# Refining an antibody Fv against a YlbF/YmcA protein

The target is the control of competence regulator ComK, YlbF/YmcA, from Seinonella peptonophila.

Target sequence: MKSITLRITGDQERIAFQCLHLRKESLEVKLKEKSAAHQSMIRYEIKLINQLLIQLMGSEAQYDPMLL

Starting antibody: VH: EVQLQQSGGELAKPGASVKMSCKSSGYSFTKYAIHWAKQAAGAGLEWIGYIVPKFDFAAYNAAFKGKATLAADKSSSTAYMAAAALTSEDSAVYYCAREYNGSLLYWGQGTTLTVSS VL: DVLMTQAPLTLPVSLGDQASISCRSSQAVQDDDGDTSVEWYLQKPGQSPALLIYKVSNRFSGVPDRFSGSGSGTDFTLKISRVEAEDLGVYYCFQKWFTRMTFGGGTKLEIK

Structure prediction before any mutation:
């Protein structure tokens, strides 16, 4: 696993979030239209996007002790 | 303790606008999405959309695009839902709820909107 | 959009009865990990909705074990083994398919 540190403004961070979310939405549309093999590739890309979105949100949100 | 406190009930005339609030406490406001749902009298729940307060990013159910607007104020830990061009079909109880991994765990008490002719 | 169809719309029962509520989606609802994000909520009279079941069959913390969820594909079921007075209200199924979220129409559990 690589760790990369970026020095970005708050506006750049917000734009990154928006772009990732828009890409995810576009892939969700393609998922409905593609064969099973293409769907596997699309699901993998969506998984990677969701991991990045979670990091932008702060991963602590996933460990709410009320659910464990 | 996580709490969502919604604003008081609203009376409005057709054609007016409304803005209701959902004040959060007991958690880091910017770390979770806030969802909104509508429940008209005698009807079920209908998902409106969510806002991500950290980035002021909102996503909407297509049925509510152009009707509802979601916003967040990070300084007051408060989410807002506004609606314009009100009709009697907008009369409902509106809920906010905090997301965790897709689940709507914490709900506000609801805000009743009545649009009278 | 994914439609969630619940049946029955009204379920009259006697206390102690077994109850079964169905929810059918218009398409399969799997997330990016292949998990199915179907949930059940109960709205008791005069209250806000509350989470009962997540990811088809997992009881949320504090939910009694008389509640069970099951299903796969497009067909999902909530069962209550012995209905108690505190279980009365409206049950909603809820799905998340990527960025799309939909409630079912609701099932009112009420006394005969």
């Amino acid at each position: 696993m690589k760790s990369i540190t970026l020095r970005i403004t708050g506006d750049q961070e917000r734009i990154a979030f928006q772009c990732l979310h828009l890409r995810k939405e576009s892939l969700e549309v393609k998922l409905k239209e593609k064969s099973a093999a293409h769907q596997s590739m699309i699901r993998y890309e969506i998984k990677l996007i969701n991991q990045l979105l979670i990091q932008l949100m702060g991963s602590e949100a996933q460990y709410d002790p009320m659910l464990l | 303790e996580v709490q969502l406190q919604q604003s008081g009930g609203e009376l409005a005339k057709p054609g007016a606008s409304v803005k209701m609030s959902c004040k959060s406490s007991g958690y880091s406001f910017t770390k979770y999405a806030i969802h909104w749902a509508k429940q008209a009298a005698g009807a079920g729940l209908e998902w409106i959309g969510y806002i991500v307060p950290k980035f002021d990013f909102a996503a909407y159910n297509a049925a509510f695009k152009g009707k509802a607007t979601l916003a967040a104020d990070k300084s007051s830990s408060t989410a807002y839902m506004a609606a314009a061009a009100l009709t009697s079909e907008d009369s409902a109880v509106y809920y906010c709820a905090r997301e965790y991994n897709g689940s709507l765990l914490y709900w506000g008490q609801g805000t009743t909107l009545t649009v009278s002719s | 959009d994914v439609l969630m169809t619940q049946a029955p719309l009204t379920l009259p029962v006697s206390l102690g009865d077994q109850a079964s509520i169905s929810c059918r989606s218009s398409q399969a609802v799997q997330d990016d990990d292949g998990d199915t994000s179907v949930e059940w909520y109960l709205q008791k009279p005069g209250q806000s909705p509350a989470l009962l079941i997540y990811k088809v069959s997992n009881r949320f913390s504090g939910v009694p074990d008389r509640f069970s969820g099951s299903g796969s594909g497009t067909d999902f079921t909530l069962k209550i083994s012995r209905v108690e007075a505190e279980d009365l209200g409206v049950y909603y199924c809820f799905q998340k398919w990527f960025t799309r979220m939909t409630f079912g129409g609701g099932t009112k559990l009420e006394i005969k």

All structures and binding outcomes here are computed predictions, untested by experiment.

## The heavy-chain loops

The first mutant changes H:Phe55 to Met and H:Tyr100 to Thr (H: and L: mark the sequentially numbered heavy and light chains; target residues have no prefix). H:Phe55 rests against Glu13, Arg14, Phe17, Leu56 and Met57, and H:Tyr100 against Gln62. The mutant is predicted to be about as good a binder as the starting design, which remains the current lead. Methionine covers the same patch, suggesting that it can stand in for the ring, while threonine only grazes Gln62.

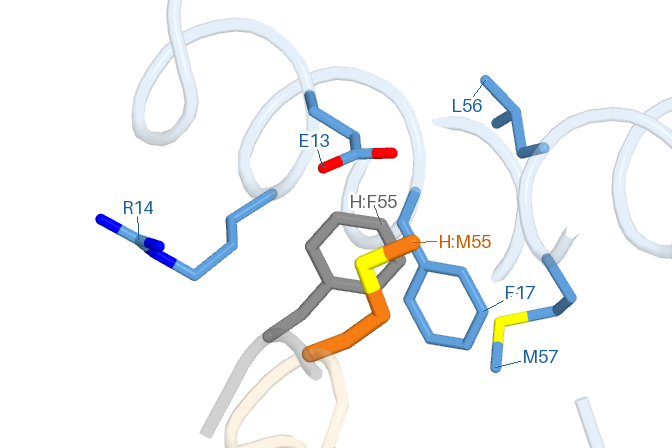
H:Phe55 to Met among Glu13, Arg14, Phe17, Leu56 and Met57, with the old side chain gray, the new one orange and target residues blue. Only one of the repeated predictions is pictured each time, with dashes for its possible hydrogen bonds; the text goes by what most predictions agree on, which may be fewer bonds.

Next come H:Thr30 to Phe, at the edge of Met57, and H:Tyr100 to Val, against Gln62. This sequence is predicted to bind more loosely and is dropped. No reliable pose emerges, so contacts cannot explain the loss.

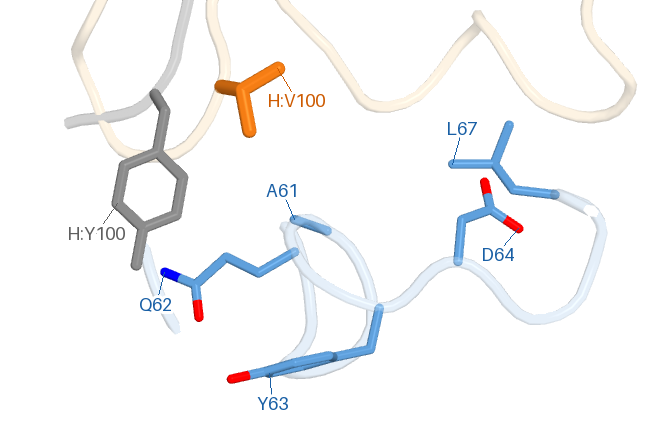
H:Tyr100 to Val near Gln62, Tyr63 and Asp64.

Another mutant combines H:Tyr50 to Ser with H:Phe55 to Tyr. The original tyrosine hydrogen-bonds to His21, and the phenylalanine covers the Phe17 patch. Predicted interface quality is about equal, so the current lead stays. Serine loses the His21 bond, but H:Tyr55 hydrogen-bonds to Glu13 and, through its backbone, to Gln18. Gains and losses may cancel.

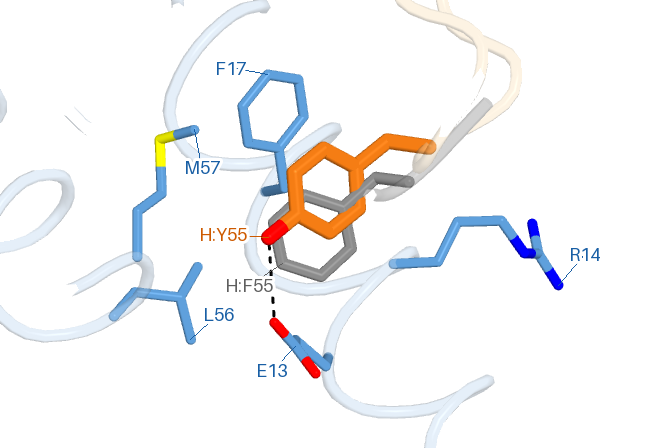
H:Phe55 to Tyr beside Glu13, Arg14 and Phe17.

H:Phe57 to Asp replaces a ring lying on Phe17, Gln18 and His21, while L:Tyr54 to Arg alters a framework residue without steady target contact. The pair is predicted to be strongly unfavorable and is discarded. The complex cannot be modelled confidently. Burying a charge against Phe17 could be costly, though neither substitution is tested alone.

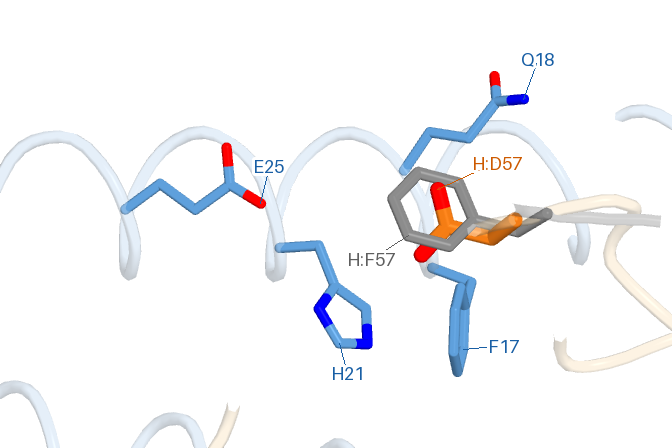
H:Phe57 to Asp facing Phe17, Gln18, His21 and Glu25.

H:Tyr106 to Leu changes a CDR-H3 residue that makes no lasting contact. On this prediction, binding would be much the same, and the current lead is retained. Leucine also stays clear of the target, which probably explains the indifference.

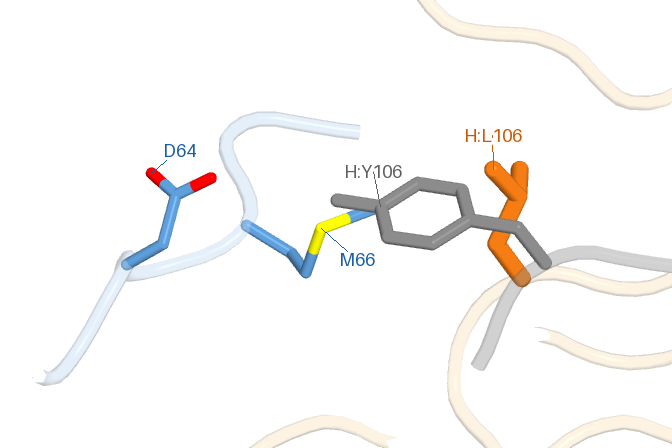
H:Tyr106 to Leu, shown with Asp64 and Met66.

H:Phe57 to Val revisits the ring on Phe17, Gln18 and His21. This mutant is predicted to be a better binder and becomes the current lead. Valine keeps those partners, while the H:Phe55 backbone gains a hydrogen bond to Gln18 and L:Thr99 reaches Lys24. A smaller nonpolar side chain may let the loop settle more comfortably against the helix.

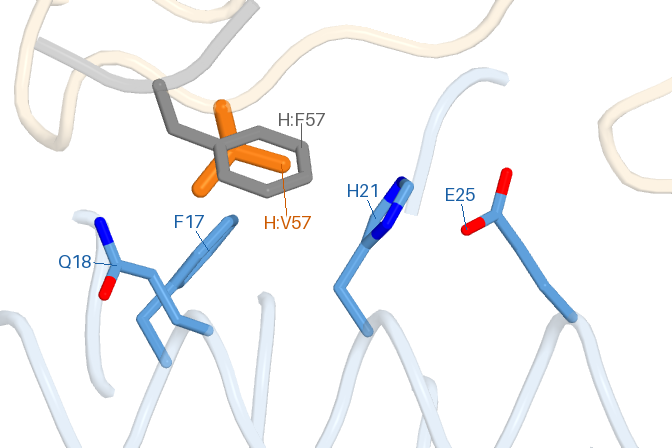
H:Phe57 to Val facing Phe17, Gln18, His21 and Glu25.

H:Val57 to Lys, on that same helical surface, is paired with L:Lys96 to Ile, where the lysine only brushes Met66. The sequence is predicted to bind far more loosely and is set aside, with no dependable pose. Both charged replacements at H:57 now accompany losses, hinting at a nonpolar preference, although each comes with a second substitution.

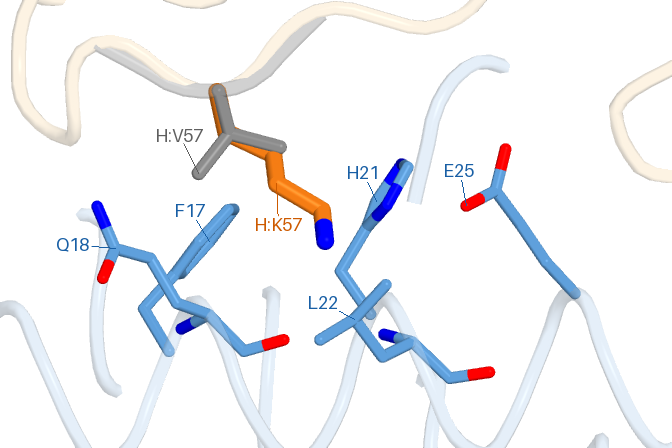
H:Val57 to Lys, overlaid on the earlier pose near Phe17, Gln18 and His21.

## CDR-L1, CDR-L3 and their heavy-chain partners

L:Val29 to Ala and L:Gln30 to Asp alter neighbors in CDR-L1. The valine has no stable contact, and the glutamine backbone hydrogen-bonds to Arg43. The computed interface is better, making this the current lead. Alanine stays uninvolved, aspartate forms a salt bridge with Arg43, and L:Asp32 stops leaning on Lys47. Charge pairing plausibly explains the gain, but the substitutions are not separated.

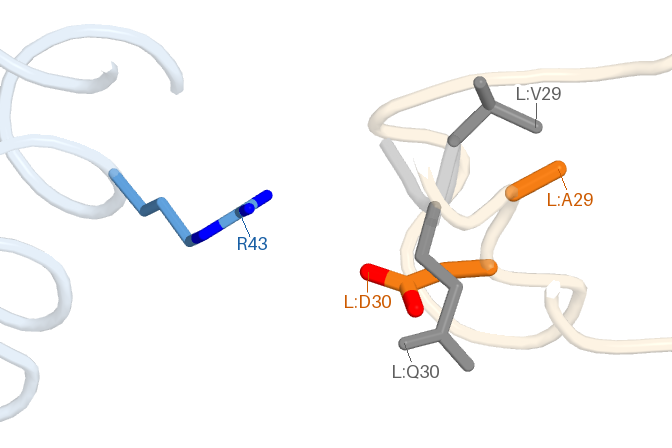
L:Gln30 to Asp and L:Val29 to Ala beside Arg43.

The following mutant carries H:Tyr50 to Leu and H:Phe55 to Met. In the current lead, the tyrosine hydrogen-bonds to His21 and the Leu67 backbone and lies against Leu67 and Leu68, while the phenylalanine still covers the Phe17 patch. The combination is computed to be highly unfavorable and is not kept. No trustworthy pose is available. Since H:Met55 is tolerated in an earlier mutant, suspicion falls on leucine, whose side chain cannot hydrogen-bond.

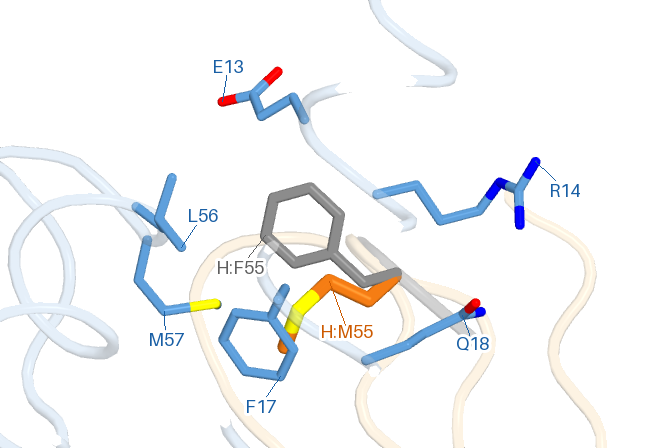
H:Phe55 to Met, overlaid on the earlier pose near Arg14, Phe17 and Met57.

H:Tyr50 to Leu is also tried with L:Phe98 to Met, replacing a ring that touches Glu28, Leu31 and Ile46. On this prediction, binding would be much weaker, so the current lead stands. Again the pose is uncertain, and leucine is the shared suspect. Lost hydrogen bonds cannot be the whole story, because H:Ser50 is tolerated alongside H:Tyr55; leucine's branched shape may fit poorly.

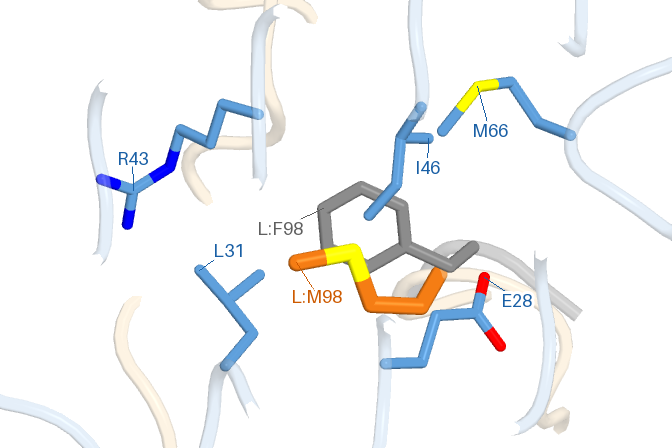
L:Phe98 to Met near Glu28, Leu31 and Ile46.

H:Tyr100 to Met changes a residue that by now lacks steady contact, and L:Arg100 to Lys changes one salt-bridged to Glu25. The mutant is predicted to be a better binder and takes over as the current lead. Methionine skims Met66, while lysine pairs with both Glu25 and Glu28. Engaging both acids may help, though either substitution could be responsible.

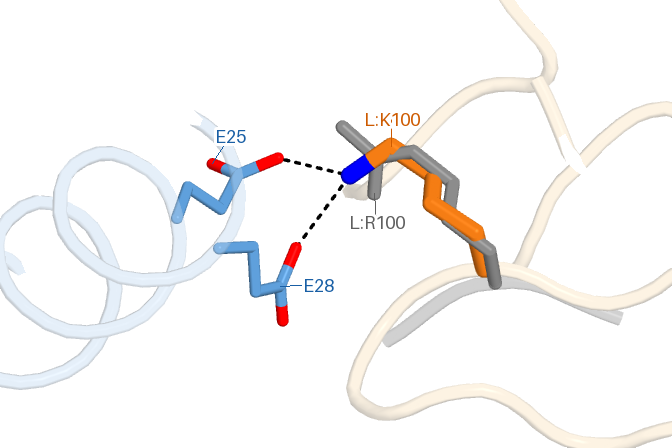
L:Arg100 to Lys beside Glu25 and Glu28.

H:Gly102 to Asn, at a position without regular contact, accompanies L:Phe98 to Val, whose ring now meets Glu28, Leu31, Arg43 and Ile46. This sequence is expected to bind far more loosely and is rejected. Asparagine finds no partner, valine retains only Ile46, the pose shifts, and L:Trp97 loses Leu31. Valine is probably too short to span this surface.

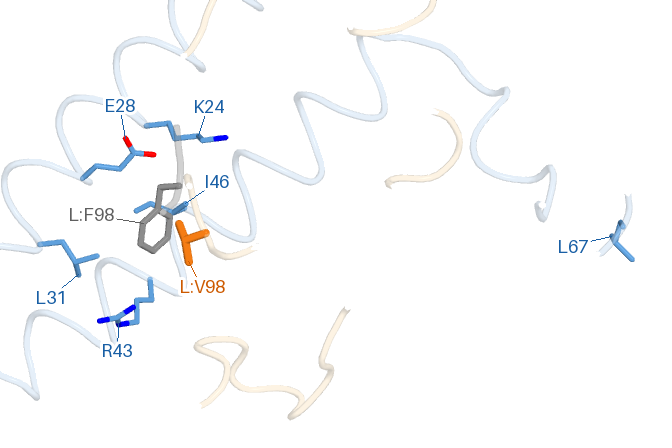
L:Phe98 to Val among Glu28, Leu31, Arg43 and Ile46.

## Along CDR-H2

H:Val52 to Thr alters a side chain nestled against Phe17 and Met57. The predicted interface is far worse, and valine stays. Threonine keeps Phe17 but loses Met57, and the H:Phe55 backbone bond to Gln18 disappears. Valine and threonine are similar in shape, so the likely cost is placing a hydroxyl in a hydrophobic contact.

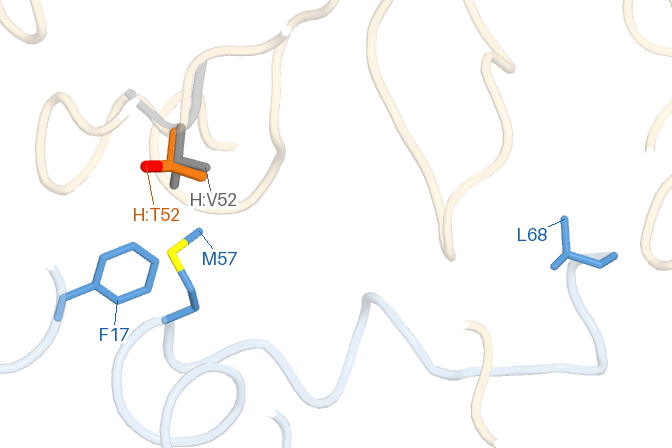
H:Val52 to Thr with Phe17, Met57 and Leu68.

H:Ala58 to Pro modifies a residue in faint contact with His21 and Glu25. It has essentially no predicted effect and is not adopted. Proline still grazes His21, and this position may be too peripheral to matter much.

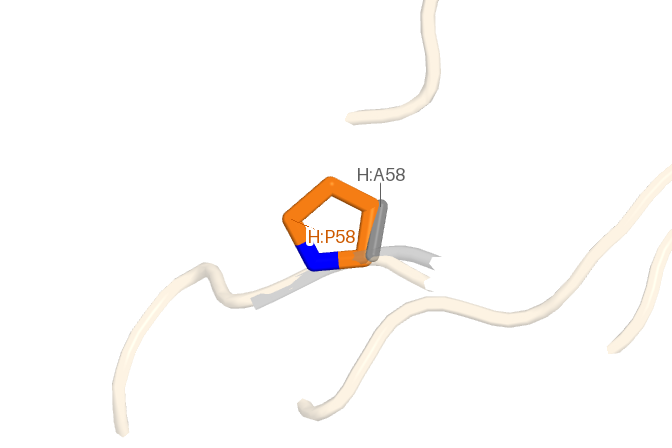
H:Ala58 to Pro, with no target residue close enough to draw.

## Around CDR-H3 and CDR-L3

H:Asn101 to Gly removes a side chain that touches Asp64 and hydrogen-bonds to its backbone, while L:Lys96 to Ser shortens one now resting on Leu67. On this prediction, binding would be stronger, and the mutant becomes the current lead. Glycine scarcely reaches Ala61, and serine has no steady partner. The pose shifts, pairing H:Lys54 with Glu13 and the L:Ala28 backbone with Arg43, while L:Phe98 leaves Ile46. Trimming these side chains may permit a better overall fit.

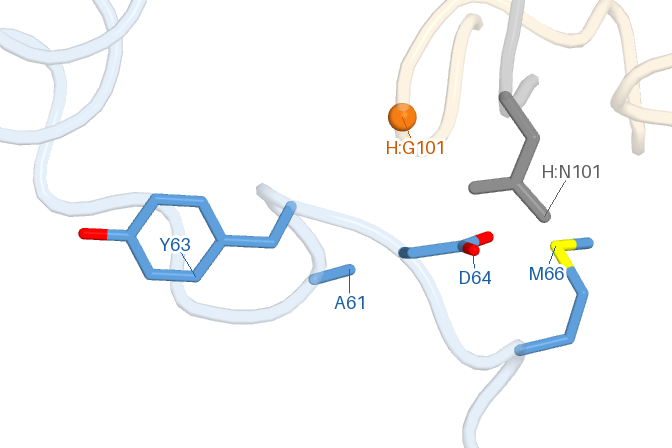
H:Asn101 to Gly near Ala61, Tyr63, Asp64 and Met66.

L:Tyr54 to Ser replaces a ring that now lies on Met66, and L:Phe98 to Leu replaces one on Glu28 and Leu31. The mutant is predicted to be a much worse binder, leaving the current lead in place. Serine loses Met66, and leucine keeps only Glu28. Either loss of hydrophobic contact could explain the decline.

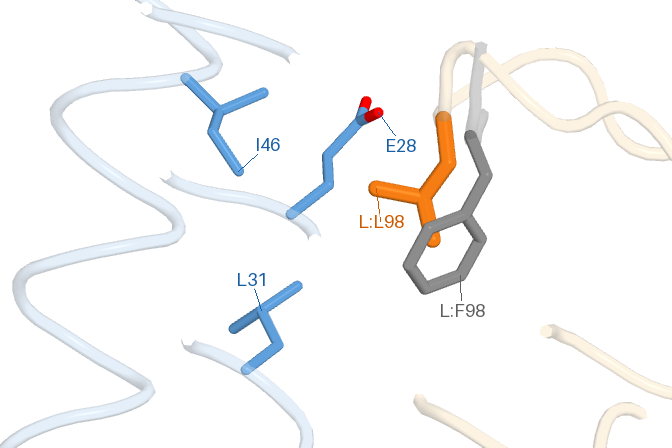
L:Phe98 to Leu beside Glu28, Leu31 and Ile46.

## The whole interface

The best design carries H:Val57, H:Met100, H:Gly101, L:Ala29, L:Asp30, L:Ser96 and L:Lys100. Its interface is confidently modelled, and it is predicted to bind far better than the starting antibody.

Final sequence: VH: EVQLQQSGGELAKPGASVKMSCKSSGYSFTKYAIHWAKQAAGAGLEWIGYIVPKFDVAAYNAAFKGKATLAADKSSSTAYMAAAALTSEDSAVYYCAREMGGSLLYWGQGTTLTVSS VL: DVLMTQAPLTLPVSLGDQASISCRSSQAADDDDGDTSVEWYLQKPGQSPALLIYKVSNRFSGVPDRFSGSGSGTDFTLKISRVEAEDLGVYYCFQSWFTKMTFGGGTKLEIK

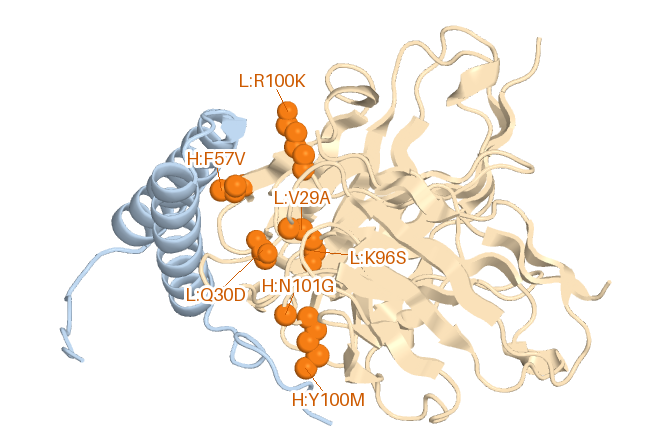
The final complex, with the target pale blue, the binder pale orange and substituted side chains as orange spheres.

The predictions favor a nonpolar CDR-H2 surface over Phe17 and Met57: valines at H:52 and H:57 and a large side chain at H:55, flanked by H:Tyr50 bonding to His21 and H:Lys54 pairing with Glu13. They also favor an acidic CDR-L1, with L:Asp30 facing Arg43 and L:Asp32 and L:Asp33 facing Lys47. Aromatic L:Trp97 and L:Phe98 cover Leu31, L:Thr99 hydrogen-bonds to Glu28, and L:Tyr54, L:Phe60 and H:Leu105 gather around Met66. Small residues at H:101 and L:96 are favored as a pair, as are H:Met100 and L:Lys100, although that lysine's salt bridges do not persist in the final model.

The clearest thing to avoid is polar threonine at H:52. On the less direct evidence of paired substitutions, the predictions also disfavor a charge at H:57, leucine at H:50 and smaller, nonaromatic replacements for L:Phe98.